Substitutions in a nanobody against adenylate kinase

The nanobody covered two helices of an adenylate kinase from candidate-phylum bacteria, one near each end of the chain, along with neighbouring loops and the amino terminus. This surface mixed hydrophobic side chains with lysines and glutamates. All structures and binding effects described here were computed, and none was measured.

Target sequence: MQKDIVLFGIQGSGKGTQASNILKAFEHYKYLEPGNIFRALNSNTNLISEYVKDTIKKGKMVSDNLVFDLFRLCSHLLEPQEAFLIDGFPRNAQQLEFFLSYQERHQRDFVAVYFDLSRDLAVERIQIRAKEQNREDDLNMETVNKRLDLFEQETLPVIQKLNSLNKLITVNANQSIEEVFAELVEKLGFLPEGK

Starting nanobody: QVQLQESGGGLVQPGGSLRLSCAASGFIFSTSFMSWVRQAPGEGREWVSSINVKKGDTWYADSVKGRFTIARDNVKNTLYLLMDSLKSDDTAVYYCAKFELNSKRAGTYYWGQGTQVTVSS

Structure prediction before any mutation:
């Protein structure tokens, strides 16, 4: 039975590209990114749409209880051979506490993967990508810095806690896309020395 | 019991070509994540290429991209590495590897015995 995989990384770390690689490489993973699910449930005529407009579209945080309810709902949809690929959850200490308790109660093992990239390199990558895509005028560095601040203040402590529990794999994100993926696969598996 | 047997190595001149084969048994090949890994004398192991056998998605190390092609035959349960434009730096023992992610343990690689490729003038 496969372990759930939980992804961590600051904006610019290439986390999303590696999520795509994992889904292409390994069978039976189901992608779970709570913000994306709430956005997909948005319409013009229901309670969820009002919540999305009043909260998520305005940049406010989804309440922890709603994230927990969404996670429970998604876990009921998994077939026995399936596992999660989780992105954007848990993001803070309260969410981590829920996640650890849930996984233990349901006997769901997991591994966390941290795509390690310095803030300076992340900013550089974000600016280079905007230039390459001819959208430098659309780049809002205040919003970018706000996201990076939030990650450092709330999510790095989650990553540190997972490391102390021996549940964390760290991957150097300052490599080519394929070199990052190769390191990820190596660290998810055990490569024997010598033959 | 997973078994992997590589073949097709040999001595070749720079610019030459080789096709490596890996006969697989003891597992469901058609849904596996398979890799080629190489080890030059005195060096650590270097990942070369991987394939999702079912979907056909492929990945290549920067050092071999454009020169090597990973392929499979689901009827024969065989993994291939087609190597073109070989260089002296490609001299190594080449291993076929199967990666398996386990719910109770860290993932596991299974390895073959390897096949020697030597590129020299």
């Amino acid at each position: 039975m496969q372990k759930d995989i939980v992804l961590f990384g600051i904006q610019g770390s290439g986390k999303g590209t590696q999520a795509s690689n994992i889904l292409k490489a390994f069978e039976h993973y189901k992608y779970l990114e709570p913000g994306n699910i709430f956005r997909a449930l948005n319409s013009n005529t229901n309670l969820i749409s009002e919540y999305v407009k009043d909260t998520i579209k305005k940049g406010k945080m989804v309440s922890d209880n709603l994230v927990f309810d969404l996670f429970r709902l998604c876990s009921h949809l998994l077939e026995p051979q399936e596992a999660f690929l989780i992105d954007g959850f848990p993001r803070n200490a309260q969410q981590l506490e829920f996640f650890l308790s849930y996984q233990e109660r349901h006997q769901r093992d997991f591994v966390a993967v941290y795509f390690d990239l310095s803030r300076d390199l992340a900013v550089e990558r974000i600016q280079i990508r905007a230039k390459e895509q001819n959208r430098e005028d659309d780049l809002n560095m205040e919003t970018v810095n706000k996201r990076l601040d939030l990650f450092e203040q709330e999510t790095l402590p989650v990553i540190q806690k997972l490391n102390s529990l021996n549940k964390l794999i760290t991957v150097n994100a300052n490599q080519s896309i394929e070199e990052v993926f190769a390191e990820l696969v190596e660290k998810l598996g055990f490569l024997p020395e010598g033959k | 019991q997973v078994q992997l047997q590589e073949s097709g190595g040999g001595l070749v001149q720079p610019g030459g070509s080789l096709r490596l084969s890996c006969a697989a048994s003891g597992f469901i090949f058609s849904t596996s994540f398979m890799s080629w890994v190489r080890q030059a004398p005195g060096e650590g192991r270097e990942w070369v290429s991987s394939i999702n056998v079912k979907k056909g998605d492929t990945w290549y190390a920067d050092s071999v991209k454009g020169r090597f092609t990973i392929a499979r035959d689901n009827v024969k349960n065989t993994l291939y590495l087609l190597m073109d434009s070989l260089k002296s730096d490609d001299t190594a023992v080449y291993y076929c590897a199967k990666f398996e992610l386990n719910s109770k343990r860290a993932g596991t690689y299974y390895w073959g015995q390897g096949t020697q490729v030597t590129v020299s003038s």

Residues are numbered sequentially along each chain, not by an antibody scheme. Each round altered the best design so far, the incumbent, and was compared with it.

Round 1 tried N52I, a large predicted loss. In the binder's CDR2, Asn52 had hydrogen-bonded to target Glu27 and to the backbone of Lys24 and Ala25, at the end of a helix. The variant could not be placed reliably on the target, perhaps because a branched, nonpolar side chain suited this polar spot poorly.

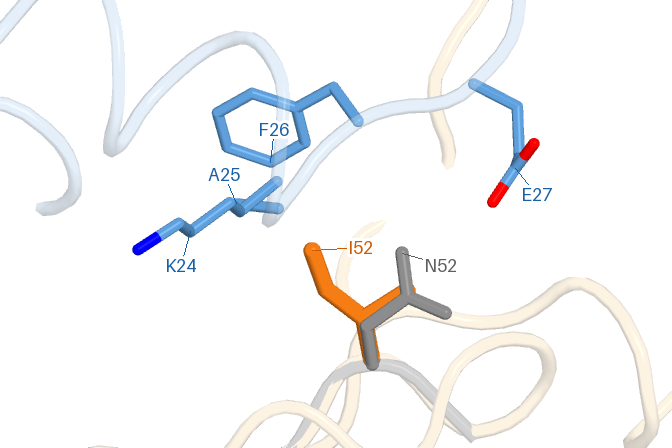
N52I laid onto the earlier pose near target Lys24, Ala25 and Glu27, with the old side chain gray, the new one orange and target residues blue. These views use one predicted model apiece and draw its polar contacts as dashes; the text counts only contacts that most of the models share.

In round 2, N102Q+S103A in CDR3 was predicted to be helpful. Asn102 had only grazed the target's first three residues, whereas Gln102 made a backbone hydrogen bond to target Lys3. Ala103 gave up the serine's side-chain bond to target Met1 but kept the backbone bond and the packing. Neither substitution could be credited separately, and both entered the incumbent.

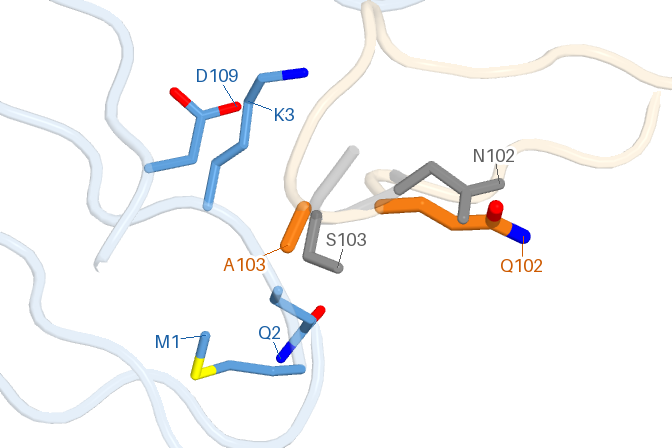
N102Q+S103A beside target Met1, Gln2, Lys3 and Asp109.

N52D, in round 3, was predicted to be very harmful. Aspartate has nearly the shape of asparagine, yet no dependable complex emerged. It cannot donate hydrogen bonds as the amide could, and its negative charge was probably unwelcome beside target Glu27 and the backbone carbonyls.

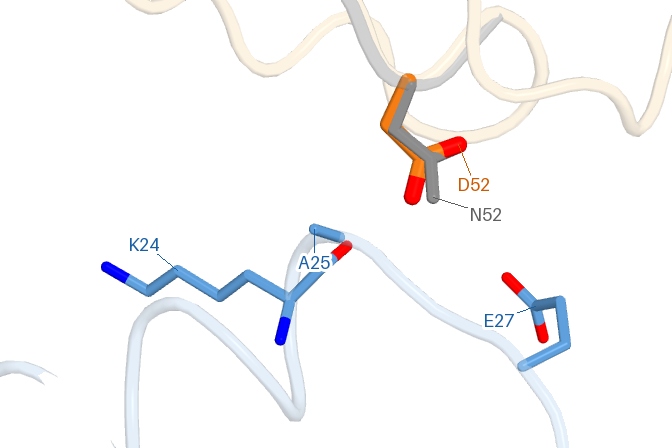
N52D laid onto the earlier pose, with target Lys24, Ala25 and Glu27.

Round 4 made N52Q, which was predicted to be harmless but no improvement, so the incumbent stayed. Gln52 lost the asparagine's hydrogen bonds and simply rested against target Ala25. Those bonds therefore seemed dispensable, and the three replacements together suggested that the position needed a polar, uncharged side chain.

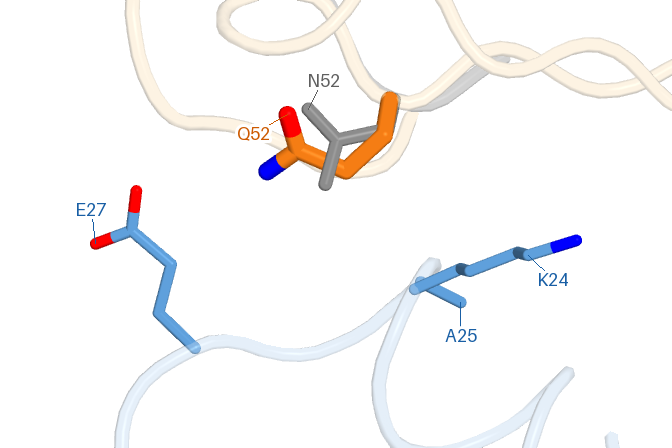
N52Q next to target Lys24, Ala25 and Glu27.

Round 5 combined N52Q+F99E+R105L for a large predicted loss, with no trustworthy placement of the binder. In CDR3, Phe99 had lain against target Phe26, Leu188 and Gly189, and the backbone of Arg105 had bonded to target Lys3. Since N52Q alone was tolerated, a charge in the hydrophobic site of Phe99 was the likeliest cause, although R105L may have contributed.

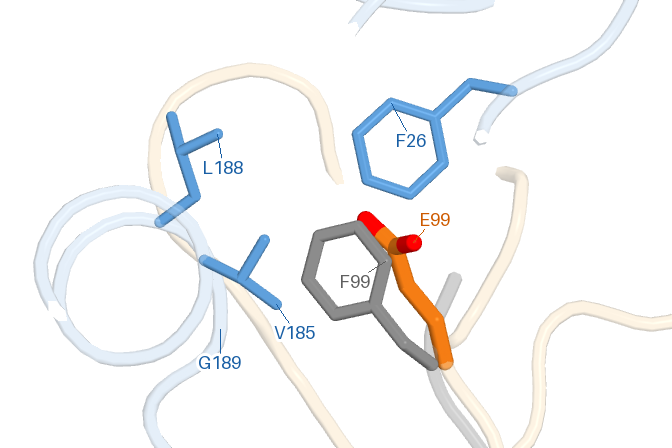
F99E laid onto the earlier pose among target Phe26, Val185, Leu188 and Gly189.

F99I+A103D followed in round 6 and was predicted to be strongly harmful. The binding mode became uncertain. Isoleucine, though hydrophobic, may not have filled the space of the ring beside target Phe26, while aspartate put a charge where Ala103 had met target Met1. The two effects could not be separated.

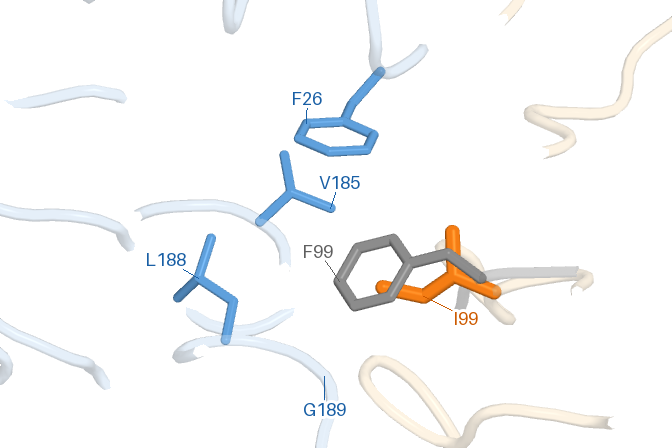
F99I laid onto the earlier pose, facing target Phe26, Val185, Leu188 and Gly189.

Round 7 introduced L101W, a predicted loss. In the incumbent, this CDR3 leucine touched target Lys3 and Ile5. Tryptophan reached Gln2, Ile5 and Leu188, but binder Ala103 lost both its backbone bond and its packing with target Met1. The bulkier ring apparently found room at the expense of the neighbouring loop.

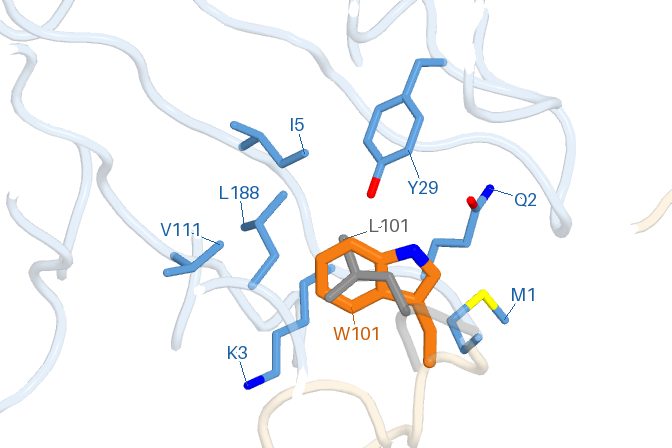
L101W amid target Met1, Gln2, Lys3, Ile5, Tyr29 and Leu188.

In round 8, D57E+A103S+Y109F brought a large predicted loss. Asp57 in CDR2 had leaned on target Lys24, Ala103 on Met1, and Tyr109 in CDR3 on Val185, Gly189 and Leu191. Each substitution was conservative, and one restored the starting serine, yet no convincing complex was modelled. The old contacts did not explain why.

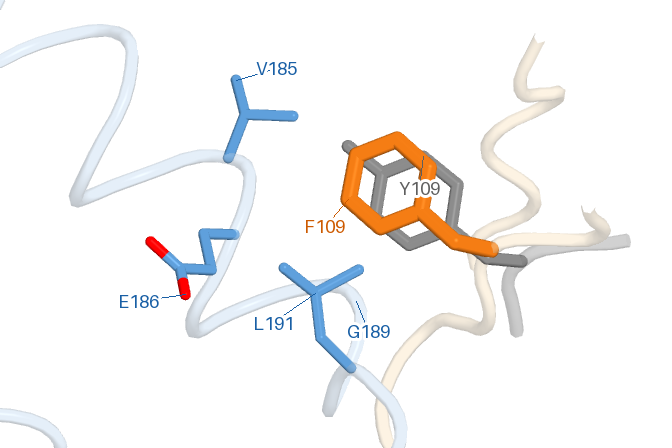
Y109F with target Val185, Glu186, Gly189 and Leu191.

A106V was predicted to be harmful in round 9. Alanine and valine at this CDR3 position both merely brushed target Lys3 and Leu188, so the contacts gave no reason. A branched side chain may have restricted the shape of the loop.

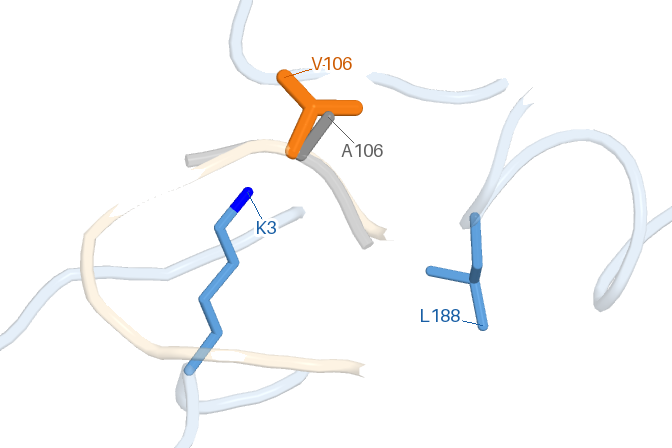
A106V near target Lys3 and Leu188.

Round 10 joined N52Q+D57Y+Y109F for a predicted gain, and all three were carried forward. Gln52 again traded its hydrogen bonds for contact with target Ala25. Tyr57 lay against target Lys24 as the aspartate had, plausibly giving the lysine's long chain a broader surface. Phe109 kept target Val185 and Gly189 and touched Glu186 in place of Leu191. Elsewhere, binder Trp59 gained contact with target Glu178, and binder Lys55 lost its bond to the backbone of target Leu23. N52Q alone had been neutral, which pointed to the other two substitutions or to the combination.

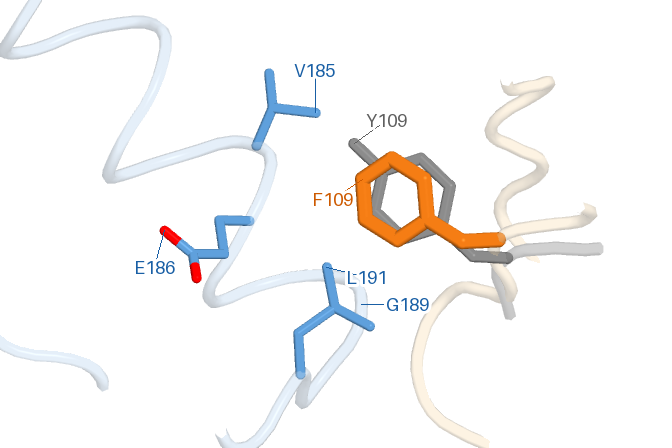
Y109F alongside target Val185, Glu186, Gly189 and Leu191.

With F33L, round 11 produced a large predicted loss. Phe33 in CDR1 had bridged the two target helices, touching Ala25 and Phe26 on one side and Phe181 and Val185 on the other. Leucine no longer reached Phe181, and binder Trp59 lost target Glu178. Hydrophobic character alone seemed insufficient here without the reach of the ring.

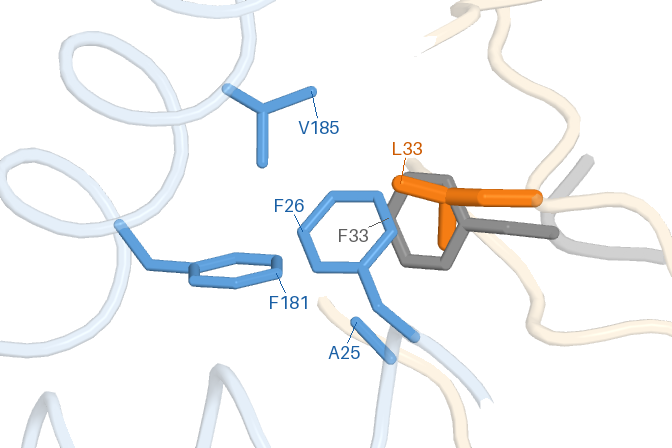
F33L among target Ala25, Phe26, Phe181 and Val185.

Round 12 tested A103P, which was predicted to be helpful and became the incumbent. Proline has no backbone amide hydrogen to donate, and the backbone bond to target Met1 disappeared, as did contact with Gln2, leaving only packing against Met1. The contacts thus did not account for the gain. Proline may have stiffened CDR3 in a suitable shape.

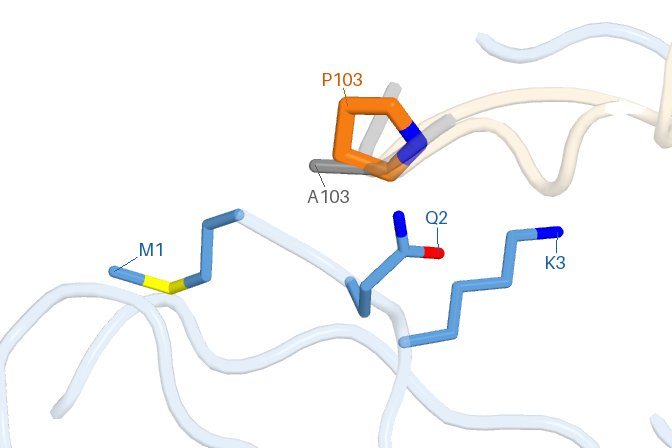
A103P beside target Met1, Gln2 and Lys3.

W59D+F109I, in round 13, was predicted to be very harmful and left the binder without a reliable position. Trp59 in CDR2 had hydrogen-bonded to target Asn21 and spread over Asn21, Lys24, Ala25, Glu178 and Phe181. Aspartate is too small to cover that surface and would probably be repelled by Glu178. Removing the Phe109 ring from target Val185, Glu186 and Gly189 may have added to the loss.

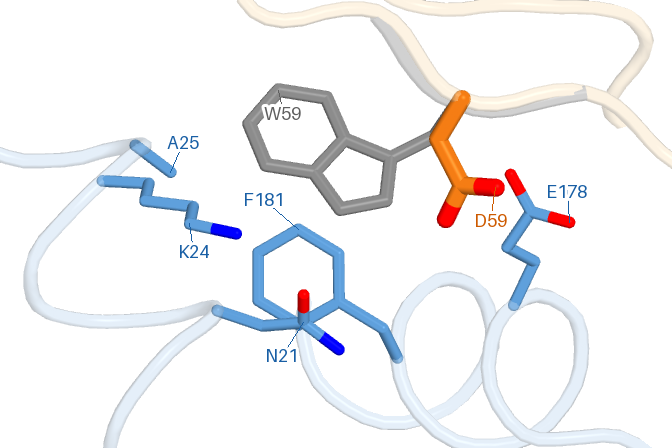
W59D laid onto the earlier pose, with target Asn21, Lys24, Ala25, Glu178 and Phe181.

Round 14 made T31V+K104T+R105Y, a large predicted loss. Position 31 in CDR1 had no lasting contact with the target before or after. In CDR3, Thr104 lost the lysine's faint touch on target Lys3 and Asp109, and Tyr105 rested against Lys3 without the backbone hydrogen bond that Arg105 had made. A shift of the loop was a possible cause, but no single substitution could be blamed.

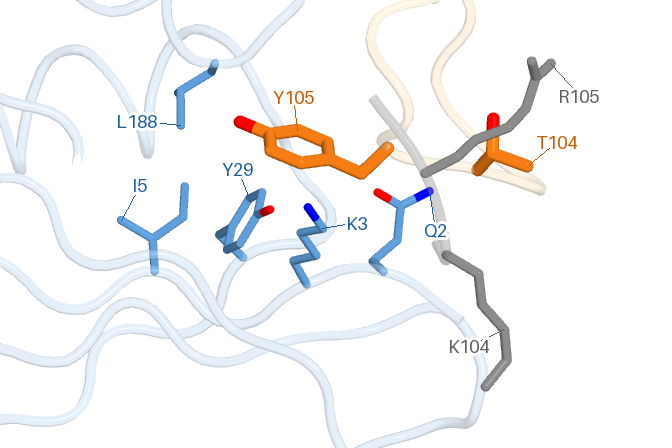
K104T+R105Y, with the old binder laid onto the new pose, near target Gln2, Lys3, Ile5, Tyr29 and Leu188.

In round 15, W59D+P103M was predicted to be severely harmful, and no credible complex was obtained. It removed the tryptophan that spanned both target helices and the proline that touched target Met1. Both variants containing W59D fared badly, which implicated that substitution, though it was never tried alone.

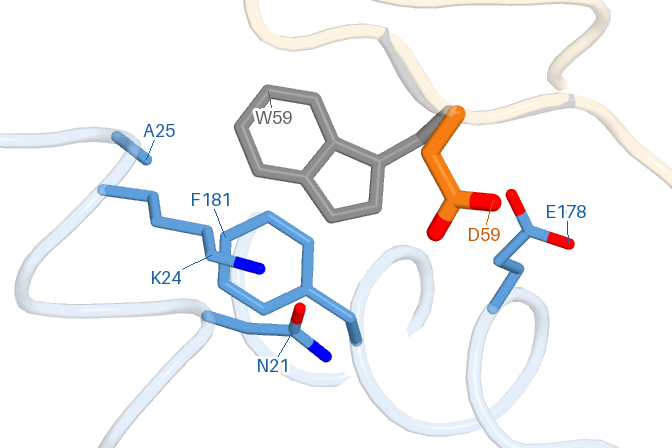
W59D superposed on the earlier pose beside target Asn21, Lys24, Ala25, Glu178 and Phe181.

The best design was the incumbent from round 12, carrying N52Q+D57Y+N102Q+S103P+Y109F. It was a large predicted gain over the start, and its interface was modelled with confidence.

Final nanobody: QVQLQESGGGLVQPGGSLRLSCAASGFIFSTSFMSWVRQAPGEGREWVSSIQVKKGYTWYADSVKGRFTIARDNVKNTLYLLMDSLKSDDTAVYYCAKFELQPKRAGTFYWGQGTQVTVSS

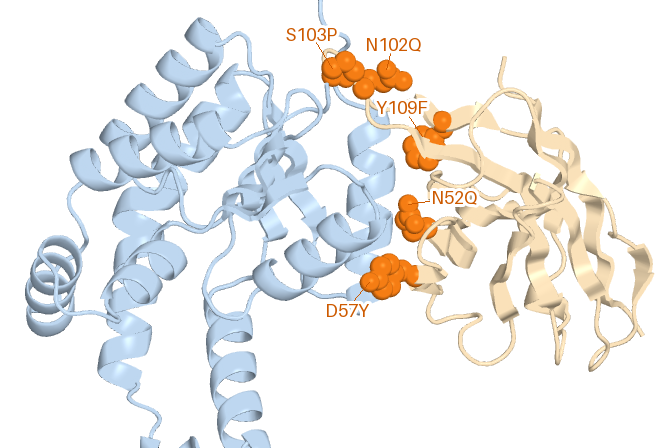
The final complex, with the target pale blue, the binder pale orange and side chains that differ from the start as orange spheres.

The predictions favored a binder with an aromatic core across the two target helices: Phe33 reaching target Phe181, Trp59 covering Asn21, Ala25 and Phe181, and Phe99 against Phe26, Val185 and Leu188. Only Phe33 was tested by a single substitution. Around this core they favored a neutral amide at binder position 52, leucine over tryptophan at 101, proline over alanine at 103 and alanine over valine at 106. Tyr57, Gln102 and Phe109 were supported only as parts of combinations.

The final model also held backbone hydrogen bonds from binder Arg105 and Gly107 to target Lys3 and Leu188, and salt bridges from binder Lys54 and Lys65 to target Glu27 and Glu178. Those lysines were never varied, nor were Gly107 and the framework contacts Trp47, Tyr60 and Asp62. The predictions argued against shrinking the core rings, against isoleucine or aspartate at 52, against extra bulk at 101 or 106 and, less directly, against acidic side chains at 59 or 99.